# Fitting a nanobody to a helical face of a dehydratase

A tryptophan lies among the helices of 4a-hydroxytetrahydrobiopterin dehydratase from Paracoccus, with leucines, valines and polar side chains nearby. Here a nanobody is tried against that surface, each candidate built on the running best. All structures and binding effects come from computation, and none is a laboratory measurement.

Target: MTTPDQPGGLLSEAQVQARLDGLDGWGPSADGKAIARRFNVKGYARAVELANLAAWLGNQLNHHADIRFGWGYCEVSFTSHDAGGLTERDLDGARRLNRVLAEAGTRDA

Starting nanobody: QVQLVESGGGLVQVGGSLRLSCVVSGSSFSLSVIGWYRQAPGKRREMVADILGRSFIAYAGSVKGRFTISRDNAKKTSYLQMNNVKPEDTGVYYCRLLGLGLYWGQGTQVTVSS

A model of the two together, with the target as the first chain:
Amino acid sequence: MTTPDQPGGLLSEAQVQARLDGLDGWGPSADGKAIARRFNVKGYARAVELANLAAWLGNQLNHHADIRFGWGYCEVSFTSHDAGGLTERDLDGARRLNRVLAEAGTRDA
Amino acid sequence: QVQLVESGGGLVQVGGSLRLSCVVSGSSFSLSVIGWYRQAPGKRREMVADILGRSFIAYAGSVKGRFTISRDNAKKTSYLQMNNVKPEDTGVYYCRLLGLGLYWGQGTQVTVSS
Repeated sequence: MTTPDQPGGLLSEAQVQARLDGLDGWGPSADGKAIARRFNVKGYARAVELANLAAWLGNQLNHHADIRFGWGYCEVSFTSHDAGGLTERDLDGARRLNRVLAEAGTRDA
Repeated sequence: QVQLVESGGGLVQVGGSLRLSCVVSGSSFSLSVIGWYRQAPGKRREMVADILGRSFIAYAGSVKGRFTISRDNAKKTSYLQMNNVKPEDTGVYYCRLLGLGLYWGQGTQVTVSS
């Protein structure tokens, strides 16, 4: 009998919270097994653009978010299904998405 | 209506350099993924490089270290700098934009001669 490959390590609630403190806009799901950010945007077209870019990013990282969007919003959610909760891959996905949007975005206030 | 126009293709000697440009109109550019794909005769179109934002860049393994993708959001333009070209780099190079939808340019021919 072979042991399975070690999955990415599950983060404790305290570890997740520590990472989230520096991660603007992201918060844990009610069951603590996912993190999500809801982007409020103008109209439907901008929401679709965000969904497409988040999906592309997931493919590049080989770690895919669940994405929901509608008129005026796009919500991106990361979890590690193979680990049954949150791992560093989820936080890295969120961090990279935030960075990309800051670089592409715009107005420095 | 979204329009992508490639330019800069042509004949280049093995080991030489060539710079491709893609000008985009009719789309929000800064939130889009823009990239370069190529198709050699008898082969499938393949990814060469994609860029999101200014710093999230992906390259095909066969061009890594030789090609550089960049973008200028003010000019809505992407560039592909091709250095140290090889015969296998010959093909039609297409600009691709992923924004509200997926859009392609008409292509520009690159031919690497020995």

Numbering runs sequentially along each chain and follows no antibody scheme. The tryptophan is the target's Trp56, initially contacted by all of the nanobody's binding loops: CDR1, CDR2 and CDR3.

## Leu31Ile, Asp50Ala, Gly53Ser and Arg54Glu

With these substitutions, the modelled interface deteriorates sharply, leaving no reliable pose. In CDR2, Asp50 had rested against the target's Trp56, and Arg54 had made a backbone hydrogen bond to its Glu103. A glutamate there might repel Glu103, but no single change can be blamed.

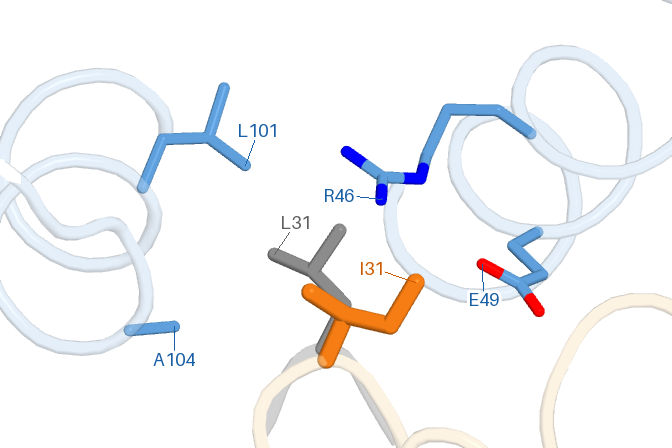
Leu31Ile, overlaid on the earlier pose near target Arg46, Glu49, Leu101 and Ala104, with the old side chain gray, the new one orange and target residues blue. In every panel, a dashed line is a polar contact in that particular model; the text follows the consensus of the predictions, so the two can differ.

## Asp50Gly

Asp50Gly alone is predicted to bind far more weakly, and the model finds no convincing placement. Glycine removes the side chain that met the target's Trp56 and may also loosen the base of CDR2.

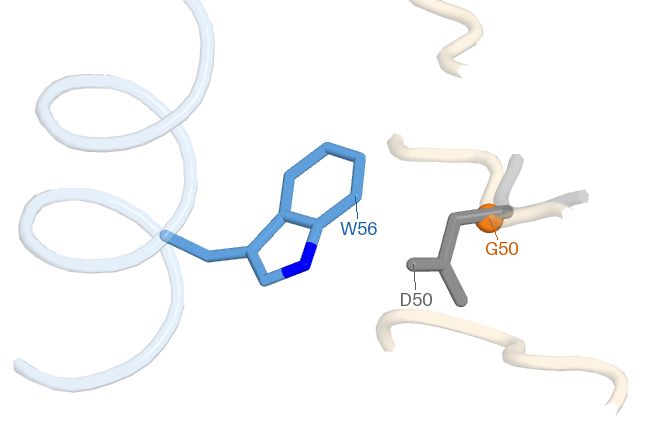
Asp50Gly beside target Trp56.

## Phe56Met

The modelled interface improves with Phe56Met, which becomes the running best. This CDR2 phenylalanine lay against the target's Trp56, Leu57, Gln60, Leu61 and Val100. Methionine gives up Leu61, keeps the others and reaches the target's Arg96. Its flexible, greasy chain plausibly fits between the helices better than a rigid ring.

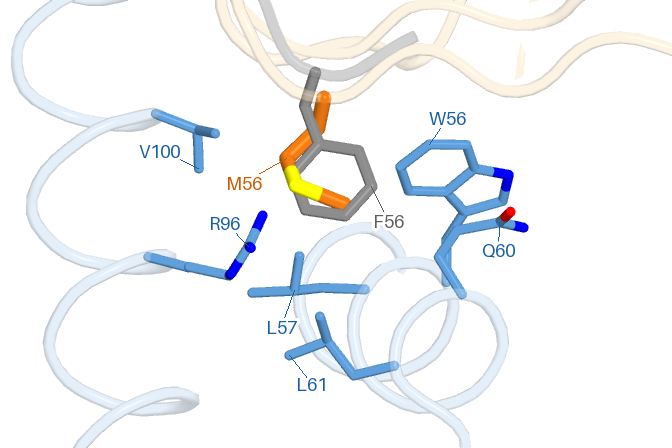
Phe56Met among target Trp56, Leu57, Gln60, Leu61, Arg96 and Val100.

## Ser28Asn, Ser30Thr, Ser55Tyr and Leu100Ile

This candidate is predicted to bind more weakly. Asn28 in CDR1 gains a hydrogen bond to the target's Glu49, and Thr30 stays on its Ala104. However, Tyr55 trades serine's hydrogen bonds with target Glu103 for packing against Arg99 and Glu103, while Ile100 in CDR3 leaves target Val48 for Glu49. Either trade could outweigh the gain.

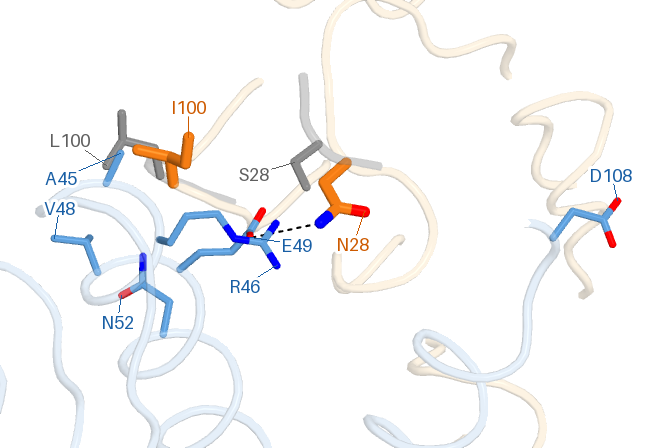
Leu100Ile and Ser28Asn with target Ala45, Arg46, Val48, Glu49, Asn52 and Asp108.

## Ser30Asn, Leu52Ile, Arg54Tyr and Leu100Phe

Together these substitutions improve the modelled interface, and all are carried forward. Asn30 adds a hydrogen bond to the backbone of target Ala104. Ile52 retains leucine's contacts with target Leu53, Trp56 and Val100 and extends to Leu57 and Gln60. Tyr54 holds target Glu103 much as arginine did, and Phe100 still covers target Ala45 and Val48, though the backbone bond to Asn52 goes.

The nanobody's Met56 also shifts, leaving target Trp56 but gaining Leu61 and a backbone bond to Gln60. The credit belongs to the set as a whole.

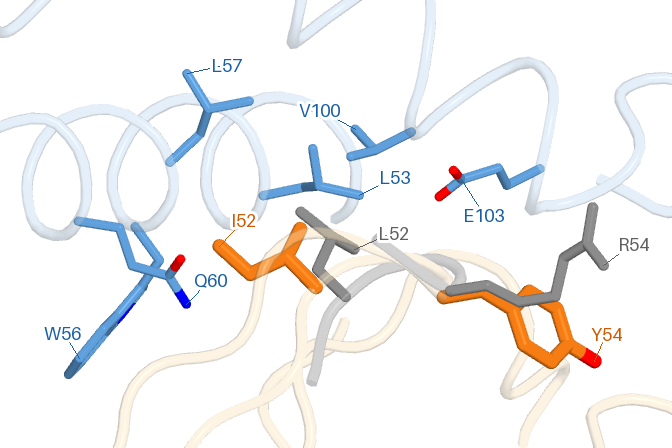
Leu52Ile and Arg54Tyr with target Leu53, Trp56, Leu57, Gln60, Val100 and Glu103.

## Gly99Leu

Gly99Leu leaves predicted binding about the same, so glycine stays. Leucine preserves this CDR3 position's backbone hydrogen bond to the target's Asn52 and adds packing on Glu49, while the nanobody's Phe100 also bonds to Asn52. There is evidently room for a side chain, but no clear reward.

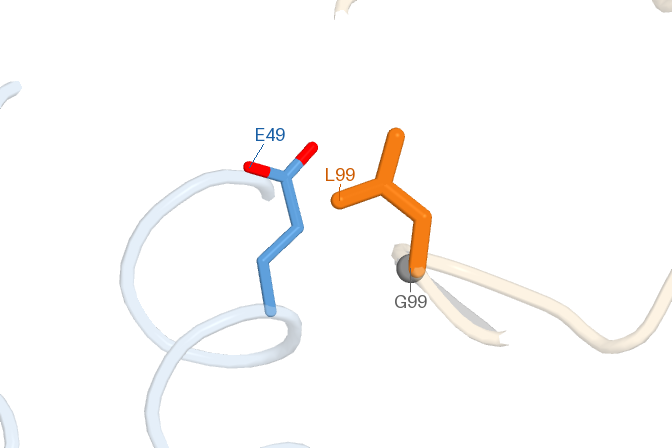
Gly99Leu beside target Glu49.

## Met56Phe

Reverting with Met56Phe makes the modelled interface deteriorate. The ring touches target Leu57, Gln60, Leu61 and Arg96 but loses Val100 and the backbone bond to Gln60. The nanobody's Ile52 and Ala58 also lose Gln60. Methionine is thus favored in both backgrounds tested.

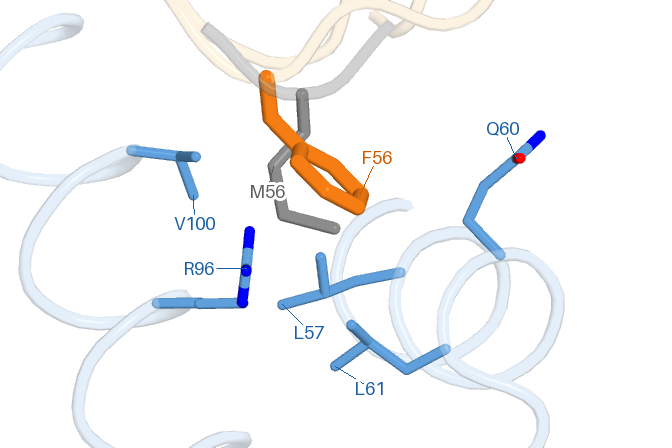
Met56Phe among target Leu57, Gln60, Leu61, Arg96 and Val100.

## Asp50Leu

Predicted binding is far weaker with Asp50Leu, and no dependable pose emerges. In the running best, Asp50 only grazes the target's Trp56 and Gln60, so its contacts do not explain the collapse. Leucine is close to aspartate in size, which suggests that bulk alone is not enough.

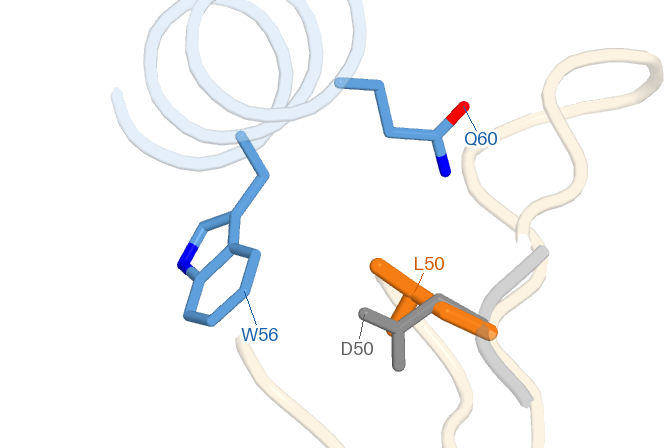
Asp50Leu, overlaid on the earlier pose near target Trp56 and Gln60.

## Leu98Lys

The Leu98Lys candidate is expected to bind more weakly. This CDR3 leucine nestled against the target's Asn52 and Trp56, whereas lysine keeps only Trp56. The nanobody's own Arg96 loses Trp56 too, and its Met56 loses the bond to target Gln60. A charged tip probably suits this spot less well than a compact hydrophobic branch.

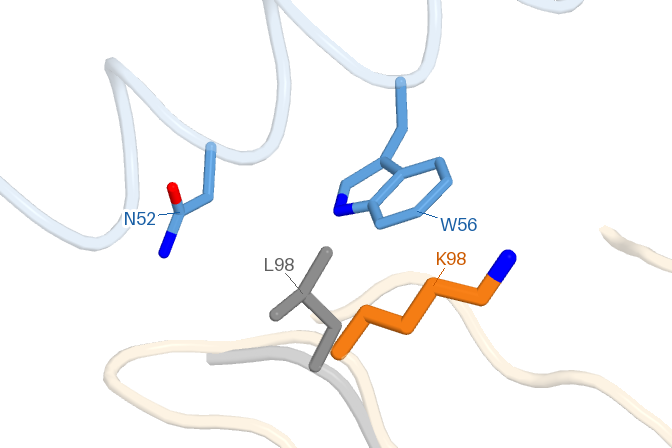
Leu98Lys beside target Asn52 and Trp56.

## Gly53Asn, Ser55Leu, Ala58Tyr and Gly99Asp

The modelled interface deteriorates badly under this combination, with no trustworthy pose. Leu55 lacks the hydroxyl that serine offered the target's Glu103, and Asp99 brings negative charge toward its Glu49. Positions 53 and 58 of CDR2 also grow, so the cause remains unresolved.

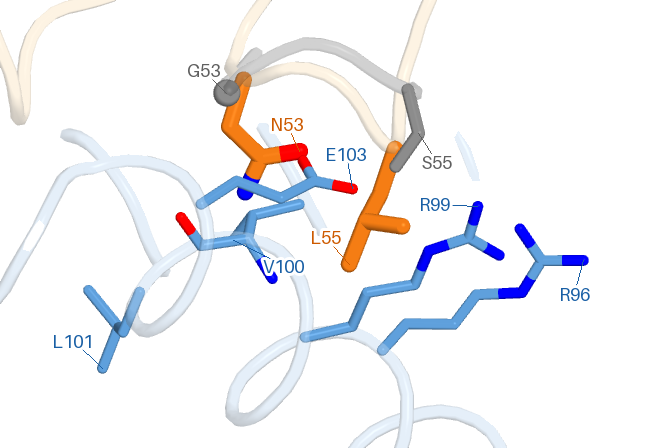
Ser55Leu and Gly53Asn, overlaid on the earlier pose near target Arg96, Arg99, Val100, Leu101 and Glu103.

## Asn30Tyr, Ile52Leu, Ile57Val and Ala58Tyr

Predicted binding holds roughly level here, and the running best is unchanged. Tyr30 gives up the hydrogen bond to target Ala104 but reaches Arg46, and Tyr58 adds packing on target Trp56. Meanwhile, the nanobody's Leu52 and Met56 lose target Gln60, and its Val57 makes no lasting contact. Gains and losses appear to cancel.

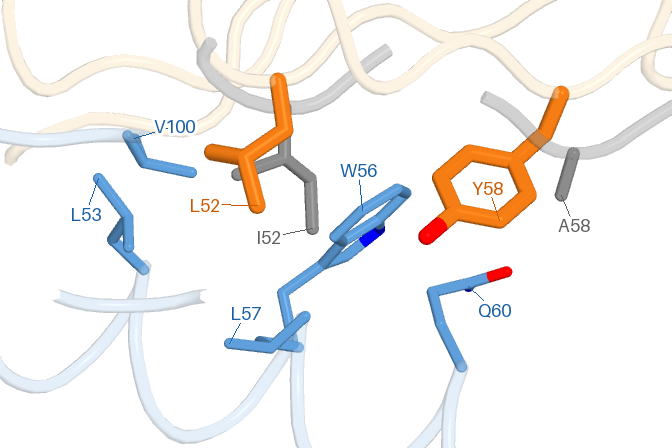
Ile52Leu and Ala58Tyr with target Leu53, Trp56, Leu57, Gln60 and Val100.

## Ser28Asp, Asn30His, Asp50Glu and Leu98Phe

These changes are predicted to weaken binding greatly, and the pose becomes uncertain. Ser28 had been hydrogen-bonded to the target's Glu49, which an aspartate could repel. The candidate also alters the sensitive Asp50, along with the residues facing target Ala104 and Asn52, so several explanations compete.

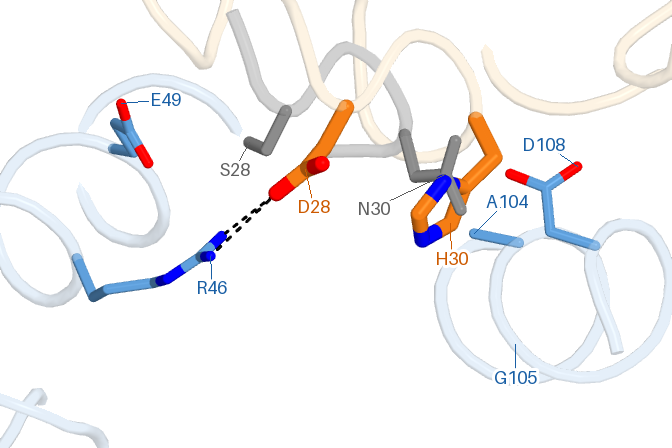
Asn30His and Ser28Asp with target Arg46, Glu49, Ala104, Gly105 and Asp108.

## Leu31Ala, Tyr54Ile, Leu98Ile and Gly99Ser

With this set, the modelled interface deteriorates severely and no credible pose remains. Alanine shortens the CDR1 side chain that touched target Leu53, Ile54 removes the ring beside target Glu103, and Ile98 reshapes the residue against target Asn52 and Trp56. Lost packing is a plausible cause, though untested piece by piece.

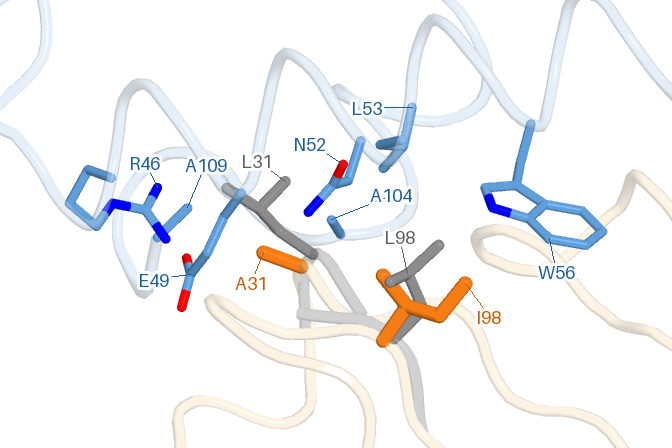
Leu31Ala and Leu98Ile, overlaid on the earlier pose near target Arg46, Glu49, Asn52, Leu53, Trp56, Ala104 and Ala109.

## Asp50Pro

Asp50Pro is predicted to bind much more weakly, without a well-defined pose. Proline could distort the strand leading into CDR2. Since glycine and leucine also fare badly, however, the common factor may be the missing aspartate near target Trp56 and Gln60.

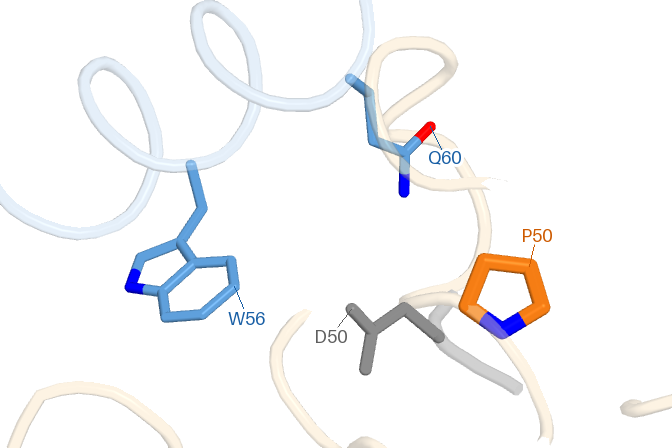
Asp50Pro, overlaid on the earlier pose near target Trp56 and Gln60.

## Tyr54Asn, Ser55Tyr, Gly99Ser and Phe100Ile

The modelled interface deteriorates with these substitutions. The nanobody's positions 54 and 55 both lose their hydrogen bonds to target Glu103, with Tyr55 instead bonding to the backbone of target Arg96 and lying along Arg99 and Val100. Ser99 keeps the bond to target Asn52, but Ile100 loses Val48. New bonds from Asp50 to target Trp56 and Gln60 apparently cannot compensate.

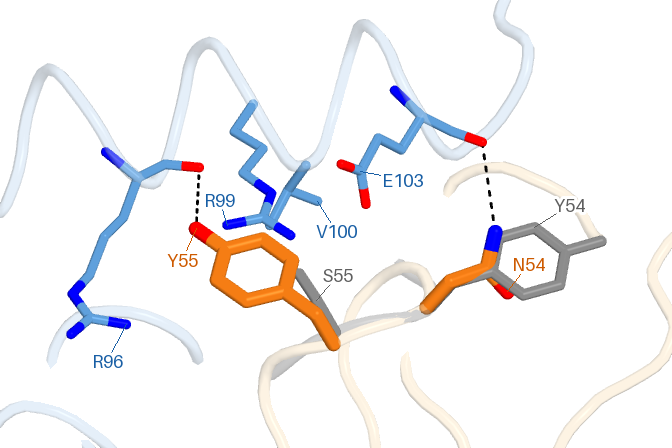
Ser55Tyr and Tyr54Asn with target Arg96, Arg99, Val100 and Glu103.

## Gly99Pro

Gly99Pro brings a large drop in predicted binding. Proline packs against target Asn52 and Trp56, but its position's backbone bond to Asn52 disappears. The nanobody's Leu98 picks up such a bond, while its Phe100 slips off target Ala45. Because leucine is tolerated here, proline's rigid ring and missing backbone NH are the likely problem.

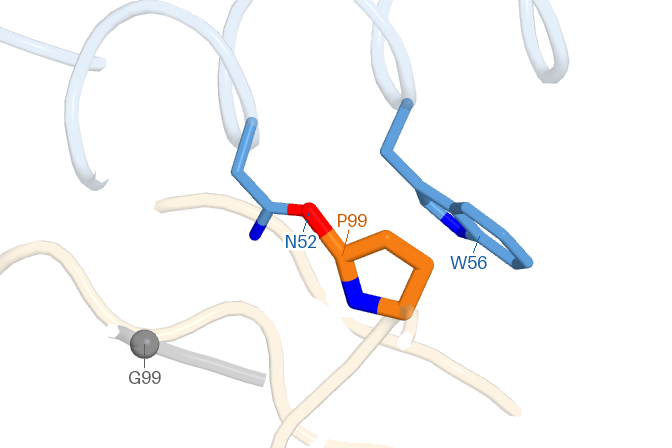
Gly99Pro beside target Asn52 and Trp56, with the old binder overlaid on the new pose.

## Asp50Tyr

With Asp50Tyr, the modelled interface deteriorates markedly. Tyrosine packs against the target's Trp56, which aspartate only brushed, but Asn30 loses target Ala104 and Met56 loses its bond to target Gln60. The larger ring may push the nanobody out of register.

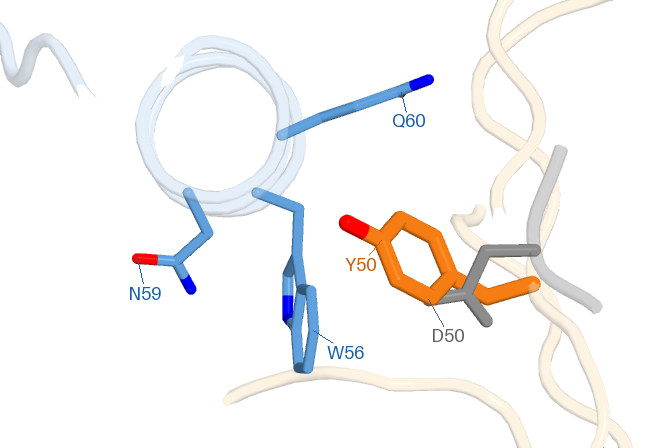
Asp50Tyr near target Trp56, Asn59 and Gln60.

## What this target asks of a binder

The overall best carries Ser30Asn, Leu52Ile, Arg54Tyr, Phe56Met and Leu100Phe. It is predicted to bind far more tightly than the starting nanobody, with moderate confidence in the modelled interface.

Final nanobody: QVQLVESGGGLVQVGGSLRLSCVVSGSSFNLSVIGWYRQAPGKRREMVADIIGYSMIAYAGSVKGRFTISRDNAKKTSYLQMNNVKPEDTGVYYCRLLGFGLYWGQGTQVTVSS

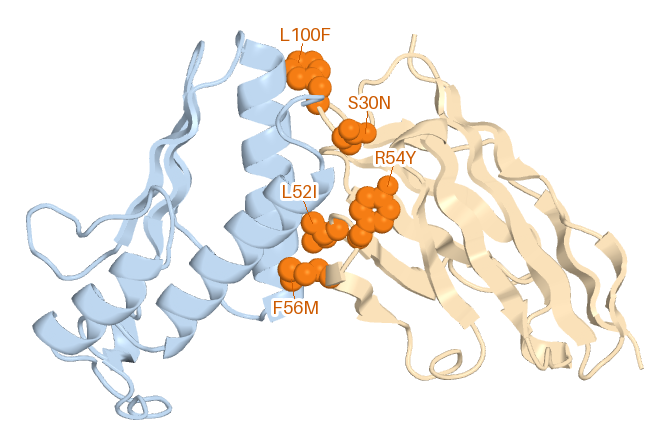
The final complex, with the target pale blue, the nanobody pale orange and the side chains that differ from the start as orange spheres.

The predictions favor hydrophobic cover over the target's Leu53, Trp56, Leu57 and Val100. On the nanobody, that means an aliphatic residue at 52, flexible methionine rather than phenylalanine at 56, and leucine rather than lysine at 98. Phe100 extends the cover to target Ala45 and Val48, although its own contribution is never isolated.

Around that core, the favored design makes hydrogen bonds from Ser28 to target Glu49, Asn30 to Ala104, Ser55 and the backbone of Tyr54 to Glu103, and the backbone of Gly99 to Asn52. Every candidate that replaces Ser55 fares worse, though always with other changes alongside.

The predictions argue against proline at nanobody position 99 and, most consistently, against replacing Asp50. Its contacts are slight, yet every candidate lacking it is predicted to bind far more weakly.